# Antibody Fv designs against Far upstream element-binding protein 1

Target sequence: SMNAVQEIMIPASKAGLVIGKGGETIKQLQERAGVKMVMIQDGPQNTGADKPLRITGDPYKVQQAKEMVLELIRDQG

Starting heavy and light chains, each numbered sequentially: VH: EVQLVESGGGLVQPGGSLRLSCAASGFTLSDYYMTWVRQAPGKGLEWVSVIGVGGSTNYADSVKGRFTISRHNSKNTLFLQMNSLRAEDTAVYYCAREDVTDNEEVWGQGTTVTVSS VL: DIQMTQSPSSLSASVGDRVTITCRASQSGFLDVNWYQQKPGKAPKLLIFAYDVLQTGAPSRFSGSGSGTDFTLTISSLQPEDFATYYCQQDDSDGRQTFGQGTKLEIK

Here is the predicted structure of the unmutated complex.
């Protein structure tokens, strides 16, 4: 089967929420949804720019994971 | 500077025990997933164990029931308690910090365990 | 556990060559496929993570590709510092990992 790859843009102010302490939140999201998630960084500096979150996996699971992330950042905002 | 330093390796007889330490500096160890990986002389890499931020653990089948991963937060140190050691446990043991945020994985230099009669 | 089988086990090549190393997973179900470089006496160094994302600081001549259960590390133009052993690695949702047996890349 083919993996889907999607990127969603995460506001810099919400990146910490998605990642969680020591990566705990993002790892739990990966486990629950069954996808791989990577927050793409520009480098060691926090530039304030939106950050791409790359989600890879089964197309259906990737769509579900996207919804989980969007709900997470909406509920805290 | 982020650094991991393993210690506690040595020569031990089959059936014996050792406790490996992995001292972390430059970051708070309990904020990260931490992993032990080993490499037998002249052989490839073998994953041993992982501990997550919330304290969840998992182990390779070859060591489950004999090895215990743990950490001591006030010492900023990861441990691997190795019991009932066998000759096939002979290896260099590395600790590593998993990276999910900045694309940087950190490894120690390794500590050598030799299990020999 | 998911087994990772690398091919070839060893490879001789010249500076400037294009090199391809393959890795096959015994089944699907892993979350991630990574590639490591290791030189004698040193800890492994992550080159590629999340299938095809180049690690910060890794040379652009390295690339990862693949789908399903078949994955490839490519070095587009081999350099003297690239002679090393390369490992593929998968991880899963439970944090379990499996490394391939390694591919030793030697100077011809």
């Amino acid at each position: 089967s083919m993996n889907a790859v999607q990127e969603i843009m995460i506001p810099a102010s919400k990146a910490g929420l998605v990642i969680g302490k020591g990566g705990e939140t993002i790892k739990q999201l990966q486990e629950r949804a069954g996808v791989k998630m990577v927050m793409i960084q520009d480098g060691p500096q926090n530039t304030g720019a939106d950050k791409p979150l790359r989600i890879t996996g089964d197309p259906y699971k990737v769509q579900q994971a996207k919804e989980m992330v969007l709900e997470l950042i909406r509920d805290q905002g | 500077e982020v650094q991991l330093v393993e210690s506690g390796g040595g020569l031990v007889q089959p059936g014996g025990s050792l406790r490996l330490s992995c001292a972390a500096s430059g970051f708070t160890l309990s904020d990260y997933y931490m992993t032990w990986v080993r490499q037998a002389p002249g052989k490839g890499l073998e994953w041993v164990s992982v501990i997550g931020v919330g304290g969840s653990t998992n182990y390779a089948d070859s060591v489950k029931g004999r090895f215990t991963i743990s950490r001591h937060n006030s010492k900023n140190t990861l441990f691997l308690q190795m019991n009932s050691l066998r000759a096939e446990d002979t290896a260099v043991y590395y600790c590593a910090r998993e990276d999910v945020t900045d694309n940087e994985e950190v490894w120690g230099q390794g500590t050598t365990v030799t299990v020999s009669s | 556990d998911i087994q990772m089988t690398q091919s070839p086990s060893s490879l001789s090549a010249s500076v400037g060559d294009r090199v391809t190393i393959t890795c096959r997973a015994s089944q699907s179900g892993f979350l991630d496929v990574n590639w490591y470089q290791q030189k004698p006496g040193k800890a492994p160094k992550l080159l590629i993570f999340a299938y095809d994302v180049l690690q910060t600081g890794a040379p652009s001549r390295f690339s990862g590709s693949g789908s399903g259960t078949d994955f490839t590390l490519t070095i587009s133009s081999l350099q003297p510092e690239d002679f090393a052993t390369y490992y593929c690695q998968q991880d899963d949702s439970d944090g379990r990992q499996t490394f391939g047996q390694g591919t030793k890349l030697e100077i011809k």

All structures and binding effects described here are computed, and none is measured.

## The heavy and light loops

If heavy D31F+T101G and light F30I+Y51D were made, binding would probably be weaker than for the starting design. Neither molecule settles into a reliable position on the target, so contacts cannot explain the difference. The start remains the incumbent.

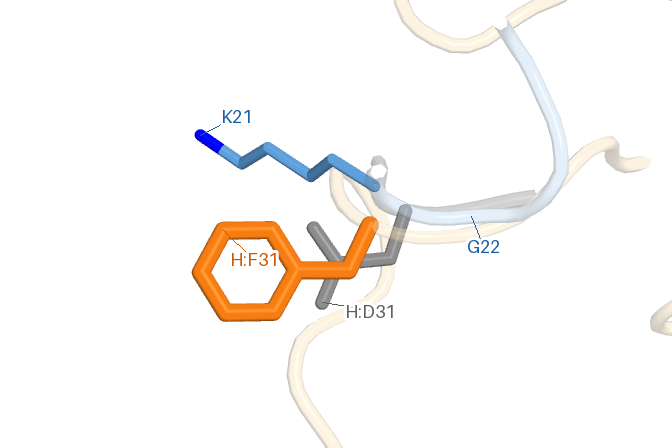
Heavy D31F near target Lys21 and Gly22, with the old side chain in gray, the new one in orange and target residues in blue. Only one of the repeated predictions is pictured each time, with dashes for its possible hydrogen bonds; the description keeps to bonds found in a majority of the models.

The design carrying heavy T101V and light T56Y+S93W is predicted to outperform the incumbent, and replaces it. A well-defined complex now appears. In CDR-H3, heavy Val101 rests against target Gly22 and forms a backbone hydrogen bond to Gln41. In CDR-L2, light Tyr56 lies on target Gly43 and Pro44, while light Trp93 in CDR-L3 covers target Gln30, Glu31 and Gly34. Aromatic rings suit the exposed backbone around glycines, though the gain belongs to the mutations as a set.

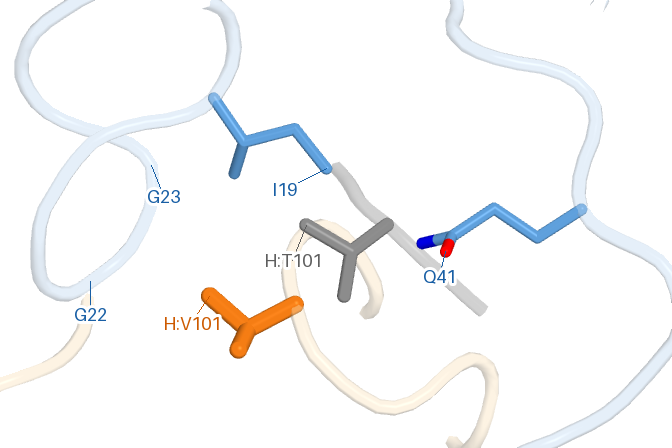
Heavy T101V with target Ile19, Gly22, Gly23 and Gln41.

Next is heavy D31E, in CDR-H1. Predicted verdict: an impaired binder. Heavy Asp31 lies against target Lys21, forms a salt bridge with it and shares a backbone hydrogen bond with Gly22. With glutamate, the complex is no longer placed reliably. The charge is unchanged, so the extra methylene probably spoils the geometry.

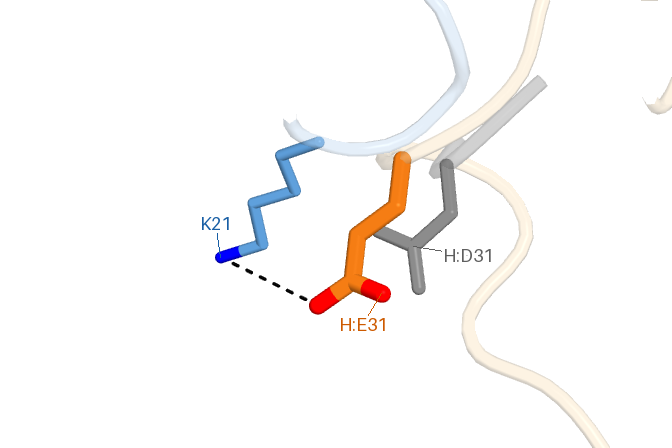
Heavy D31E with target Lys21.

With light S28G+G95S, binding would probably improve, and this design becomes the incumbent. Light Ser28 in CDR-L1 only grazes target Ser1, so little contact is given up with glycine. In CDR-L3, light Gly95 has no lasting contact, whereas serine hydrogen-bonds to target Lys27. Light Trp93 also gains a backbone hydrogen bond to target Gln30. These bonds plausibly explain the gain, but neither mutation is tested alone.

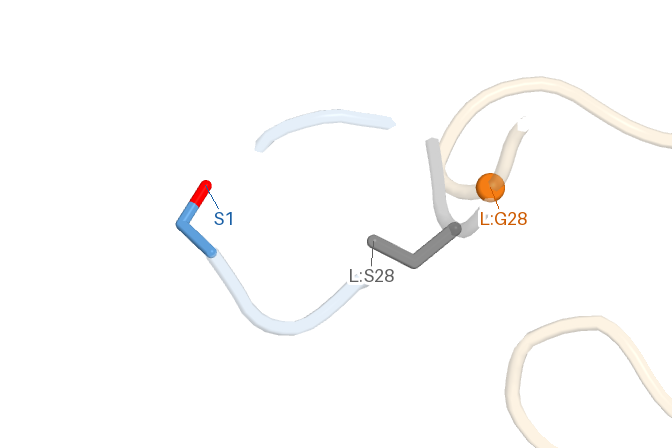
Light S28G with target Ser1.

## Contacts with the target's strands and helices

The design carrying heavy V100A and light F49K+D91N is predicted to fall far below the incumbent. It has no dependable binding position. Before mutation, heavy Val100 brushes target Ile19, Gly22, Gly23, Ile26 and Lys27, light framework residue Phe49 leans on target Val38, and light Asp91 forms a salt bridge with target Lys36. Putting a charge beside a valine and neutralizing a lysine's partner could each be costly.

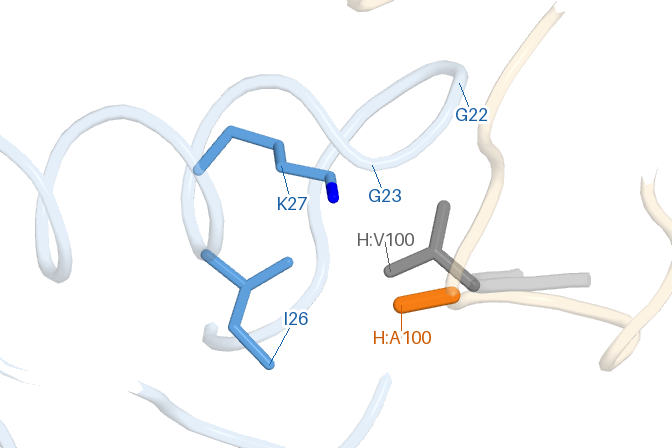
Heavy V100A with target Gly22, Gly23, Ile26 and Lys27.

For heavy G54S and light F49L+A50P+Y51S, the computed verdict is a severely impaired binder. The model cannot settle on a complex. In the incumbent, light Phe49 and Ala50 both press on target Val38, and the Ala50 backbone hydrogen-bonds to target Arg54. Heavy Gly54 just reaches target Glu24, and light Tyr51 skims target Val5 and Arg54. Proline restricts the backbone and may distort CDR-L2, but its effect cannot be separated from the others.

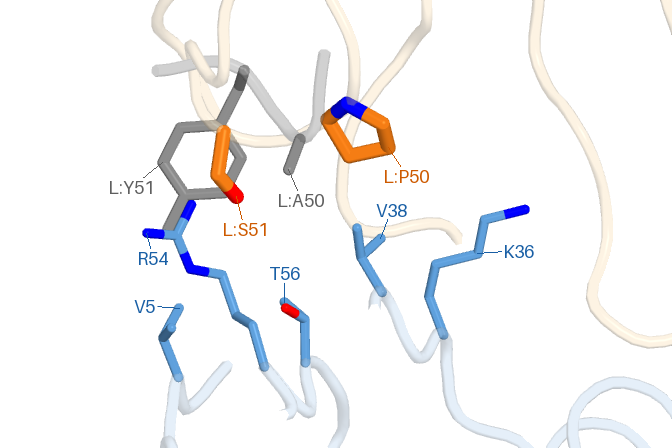
Light A50P+Y51S with target Val5, Lys36, Val38, Arg54 and Thr56.

If heavy D31Y and light D32L+Y51D+W93L were made, binding would probably be badly compromised. No consistent arrangement emerges. The mutations remove the acid that pairs with target Lys21, replace light Asp32 where it meets target Lys36, and take the indole away from target Gln30 and Glu31. They also put a charge at light 51. Any of these could contribute.

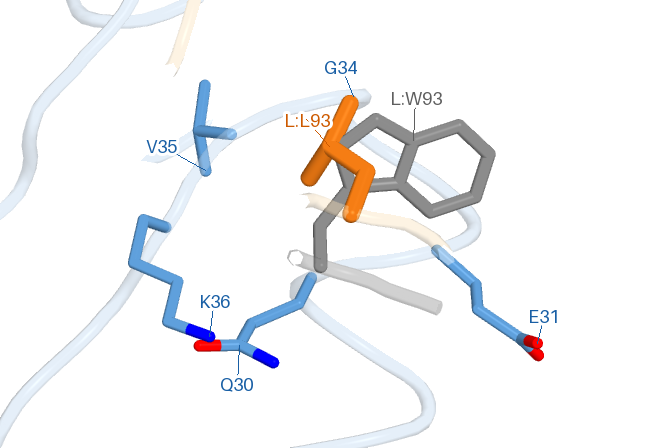
Light W93L with target Gln30, Glu31, Gly34, Val35 and Lys36.

The design with light D32L+W93M is expected to underperform the incumbent by a wide margin. Its position on the target is again uncertain, this time with heavy Asp31 and light Tyr51 intact. Leucine cannot complement the charge of target Lys36, and flexible methionine lacks the flat face that tryptophan offers the helix. At least one of the original side chains appears important.

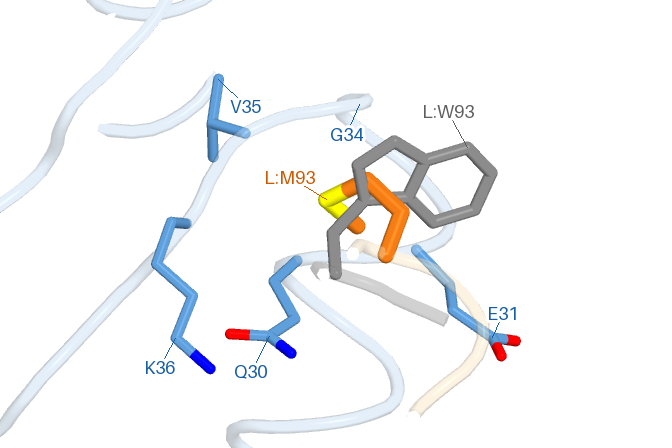
Light W93M laid onto the earlier design's pose, with target Gln30, Glu31, Gly34, Val35 and Lys36.

## CDR-H3 and the light-chain loops

Now comes heavy N103H+E104I with light Y51F. Predicted verdict: a much poorer binder. In the incumbent, heavy Asn103 sits against target Gln41 and hydrogen-bonds to the backbone of Met39 and Gln41, while heavy Glu104 only grazes target Pro44. Light Tyr51 makes marginal contact. The variant yields no trustworthy complex, perhaps because histidine cannot reproduce the amide's bonding geometry.

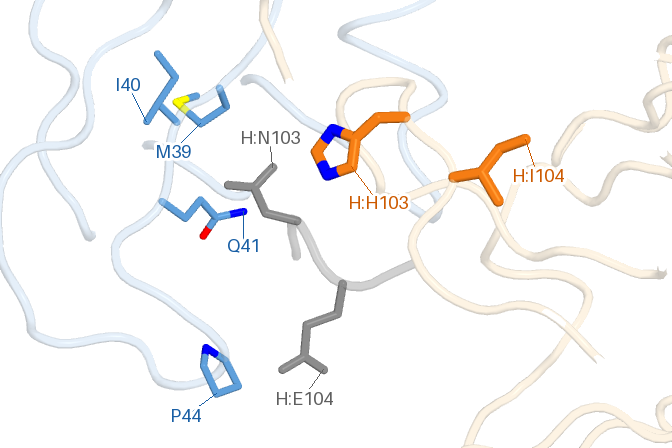
Heavy N103H+E104I laid onto the earlier design's pose, with target Met39, Ile40, Gln41 and Pro44.

With heavy D99N+D102N and light F30I+Y51F, binding would probably be stronger, making this the new incumbent. Light Phe30 only brushes target Asn3, whereas Ile30 forms a backbone hydrogen bond to it. Light Phe51 settles onto target Thr56. Heavy 99 stays out of steady contact, and heavy Asn102 extends a faint contact with target Gln41 to Gly43 and Pro44.

Elsewhere, heavy Asp31 closes against target Lys21, heavy Val100 meets target Gly23, and light Asp32 gains a salt bridge with target Lys36. In exchange, heavy Val101 leaves target Gly22, heavy Asn103 no longer rests on target Gln41, and light Trp93 loses its bond to target Gln30. Since light Y51F is accommodated here, the previous design's loss more likely comes from its heavy mutations.

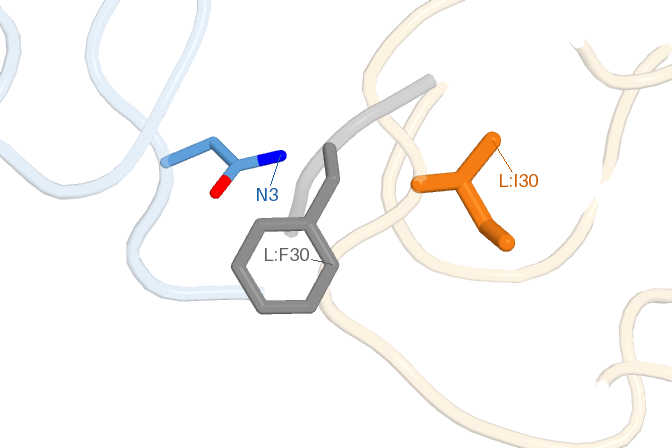
Light F30I with target Asn3.

The design carrying light L31I+A50G+D52N is predicted to bind less well than the incumbent. Light Ile31 keeps the leucine's contact with target Val35 and adds Lys36 and Thr56. However, light Gly50 loses the contact with target Val38 while keeping the backbone bond to Arg54, and light Asn52 reduces a salt bridge with Arg54 to a hydrogen bond. The lost methyl group and charge seem to outweigh the added contacts.

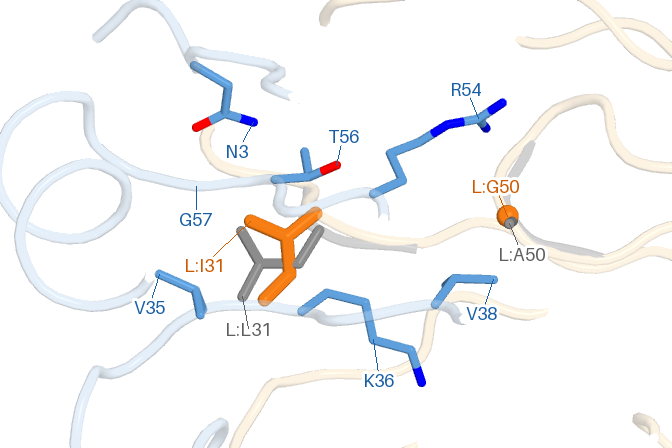
Light L31I+A50G with target Asn3, Val35, Lys36, Val38, Arg54, Thr56 and Gly57.

For heavy D31Y and light I30F+D32L+W93G, the computed verdict is a heavily impaired binder. The complex becomes ill-defined. The acids that pair with target Lys21 and Lys36 are gone, as is the indole covering target Glu31, Gly34 and Val35. Light Ile30, bonded to target Asn3, also reverts. With so much changed, no single cause stands out.

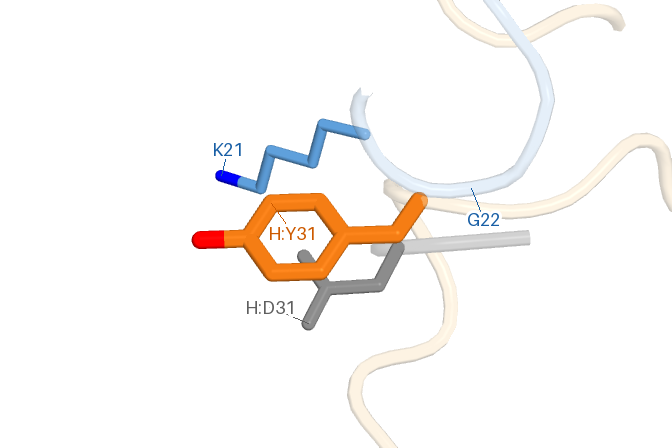
Heavy D31Y laid onto the earlier design's pose, with target Lys21 and Gly22.

If light F51D+Y56T were made, binding would probably drop sharply. Light Asp51 makes no lasting contact where phenylalanine rests on target Thr56. Light Thr56 only skims target Gly43, where tyrosine covers both Gly43 and Pro44. Heavy Val101 also loses its backbone bond to target Gln41, and light Leu31 leaves target Val35. The CDR-L2 rings may therefore help seat the wider interface.

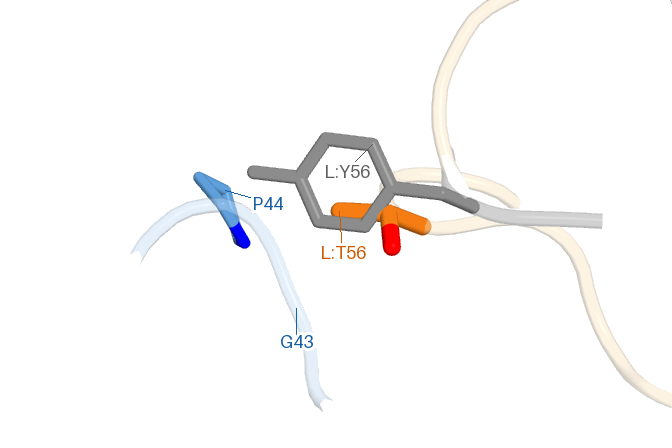
Light Y56T with target Gly43 and Pro44.

The design with heavy V100L and light I30F is expected to trail the incumbent by far. No stable placement is found. Heavy Val100 fits against target Gly23, where leucine may be too long, and light Ile30 holds the backbone bond to target Asn3. Both mutations remove a β-branched residue, so altered loop shape is another possibility.

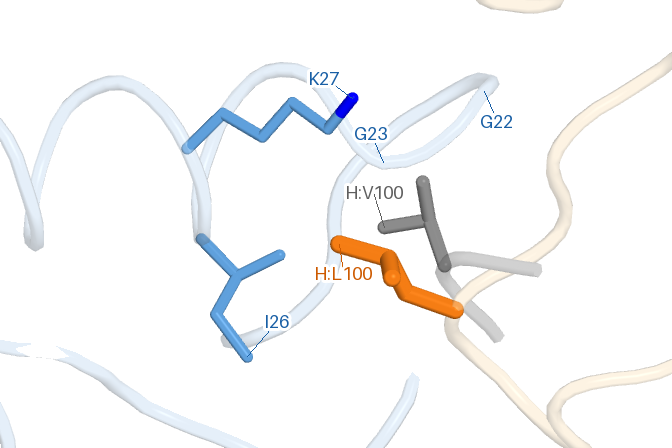
Heavy V100L with target Gly22, Gly23, Ile26 and Lys27.

Next is light I30L alone. Predicted verdict: a much weaker binder. Light Leu30 merely brushes target Asn3 and Thr56, and the backbone bond to Asn3 passes to light Gly29. Heavy Val101 loses its bond to target Gln41. Leucine and isoleucine are isomers, so the result suggests that branching near the backbone helps position CDR-L1.

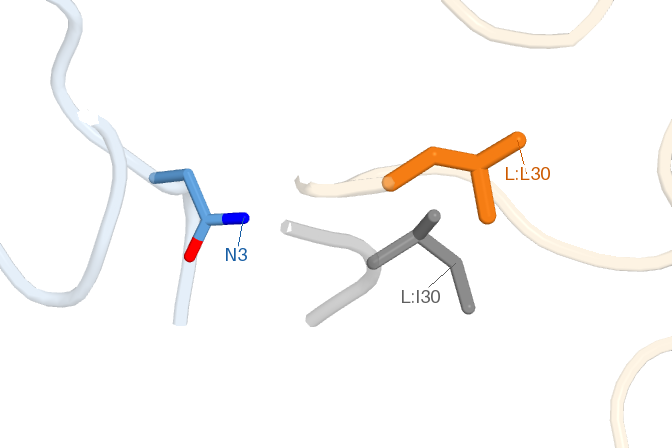
Light I30L with target Asn3.

With heavy E105L, binding would probably be greatly improved, and this design becomes the incumbent. Neither residue at this CDR-H3 position makes steady contact with the target, so the effect appears indirect. Heavy Val101 trades its backbone bond to target Gln41 for close contact with Met39 and Gln41, and heavy Asn102 gains a backbone-to-backbone hydrogen bond with target Met39. Leucine may favor a loop shape that fits the edge of this strand.

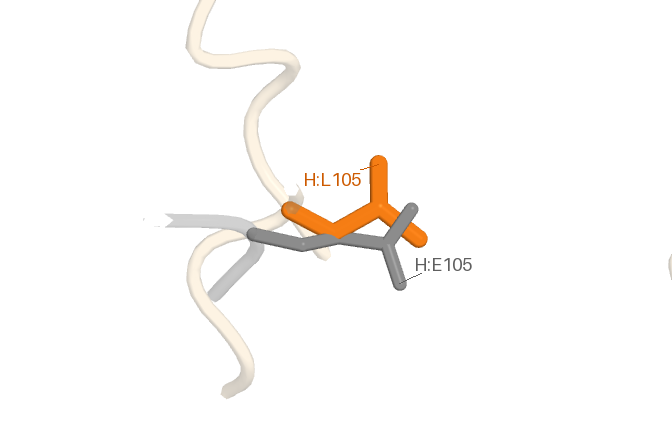
Heavy E105L, with no target residue close enough to be drawn.

## The whole interface

The best design overall carries heavy D99N+T101V+D102N+E105L and light S28G+F30I+Y51F+T56Y+S93W+G95S. It is predicted to bind far better than the start, with a confidently modelled interface.

Final sequences: VH: EVQLVESGGGLVQPGGSLRLSCAASGFTLSDYYMTWVRQAPGKGLEWVSVIGVGGSTNYADSVKGRFTISRHNSKNTLFLQMNSLRAEDTAVYYCARENVVNNELVWGQGTTVTVSS VL: DIQMTQSPSSLSASVGDRVTITCRASQGGILDVNWYQQKPGKAPKLLIFAFDVLQYGAPSRFSGSGSGTDFTLTISSLQPEDFATYYCQQDDWDSRQTFGQGTKLEIK

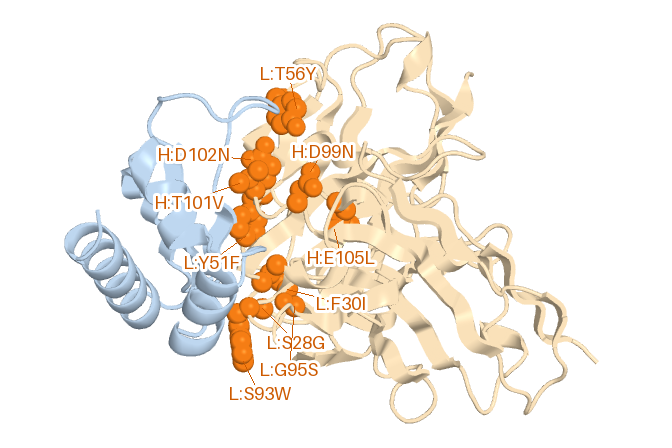
The final complex, with the target in pale blue, the binder in pale orange and side chains that differ from the start as orange spheres.

The predictions favor acids facing the target's basic residues: heavy Asp31 for Lys21, heavy Glu98 for Lys27, light Asp32 and Asp91 for Lys36, and light Asp52 for Arg54. Light Ser95 adds a hydroxyl for target Lys27.

They also favor aromatic rings on exposed patches. Light Trp93 covers target Glu31, Gly34 and Val35, light Tyr56 covers target Gly43 and Pro44, and light Phe51 meets target Thr56. Light Phe49, with the small Ala50 beside it, covers target Val38. These preferences rest mostly on combined mutations.

In CDR-H3, the models favor compact valines at heavy 100 and 101, against target Ile19, Gly22, Gly23, Met39 and Gln41. Heavy Asn102 bonds to the target backbone at Met39 and Gln41, and heavy Asn103 rests on target Val38. Leucine is preferred to glutamate at heavy 105, despite lying outside the contact surface.

The clearest changes to avoid are glutamate at heavy 31 and leucine at light 30, each predicted to weaken binding on its own. Designs that neutralize the lysine- and arginine-facing acids or shrink the contacting rings also fare worse in the predictions.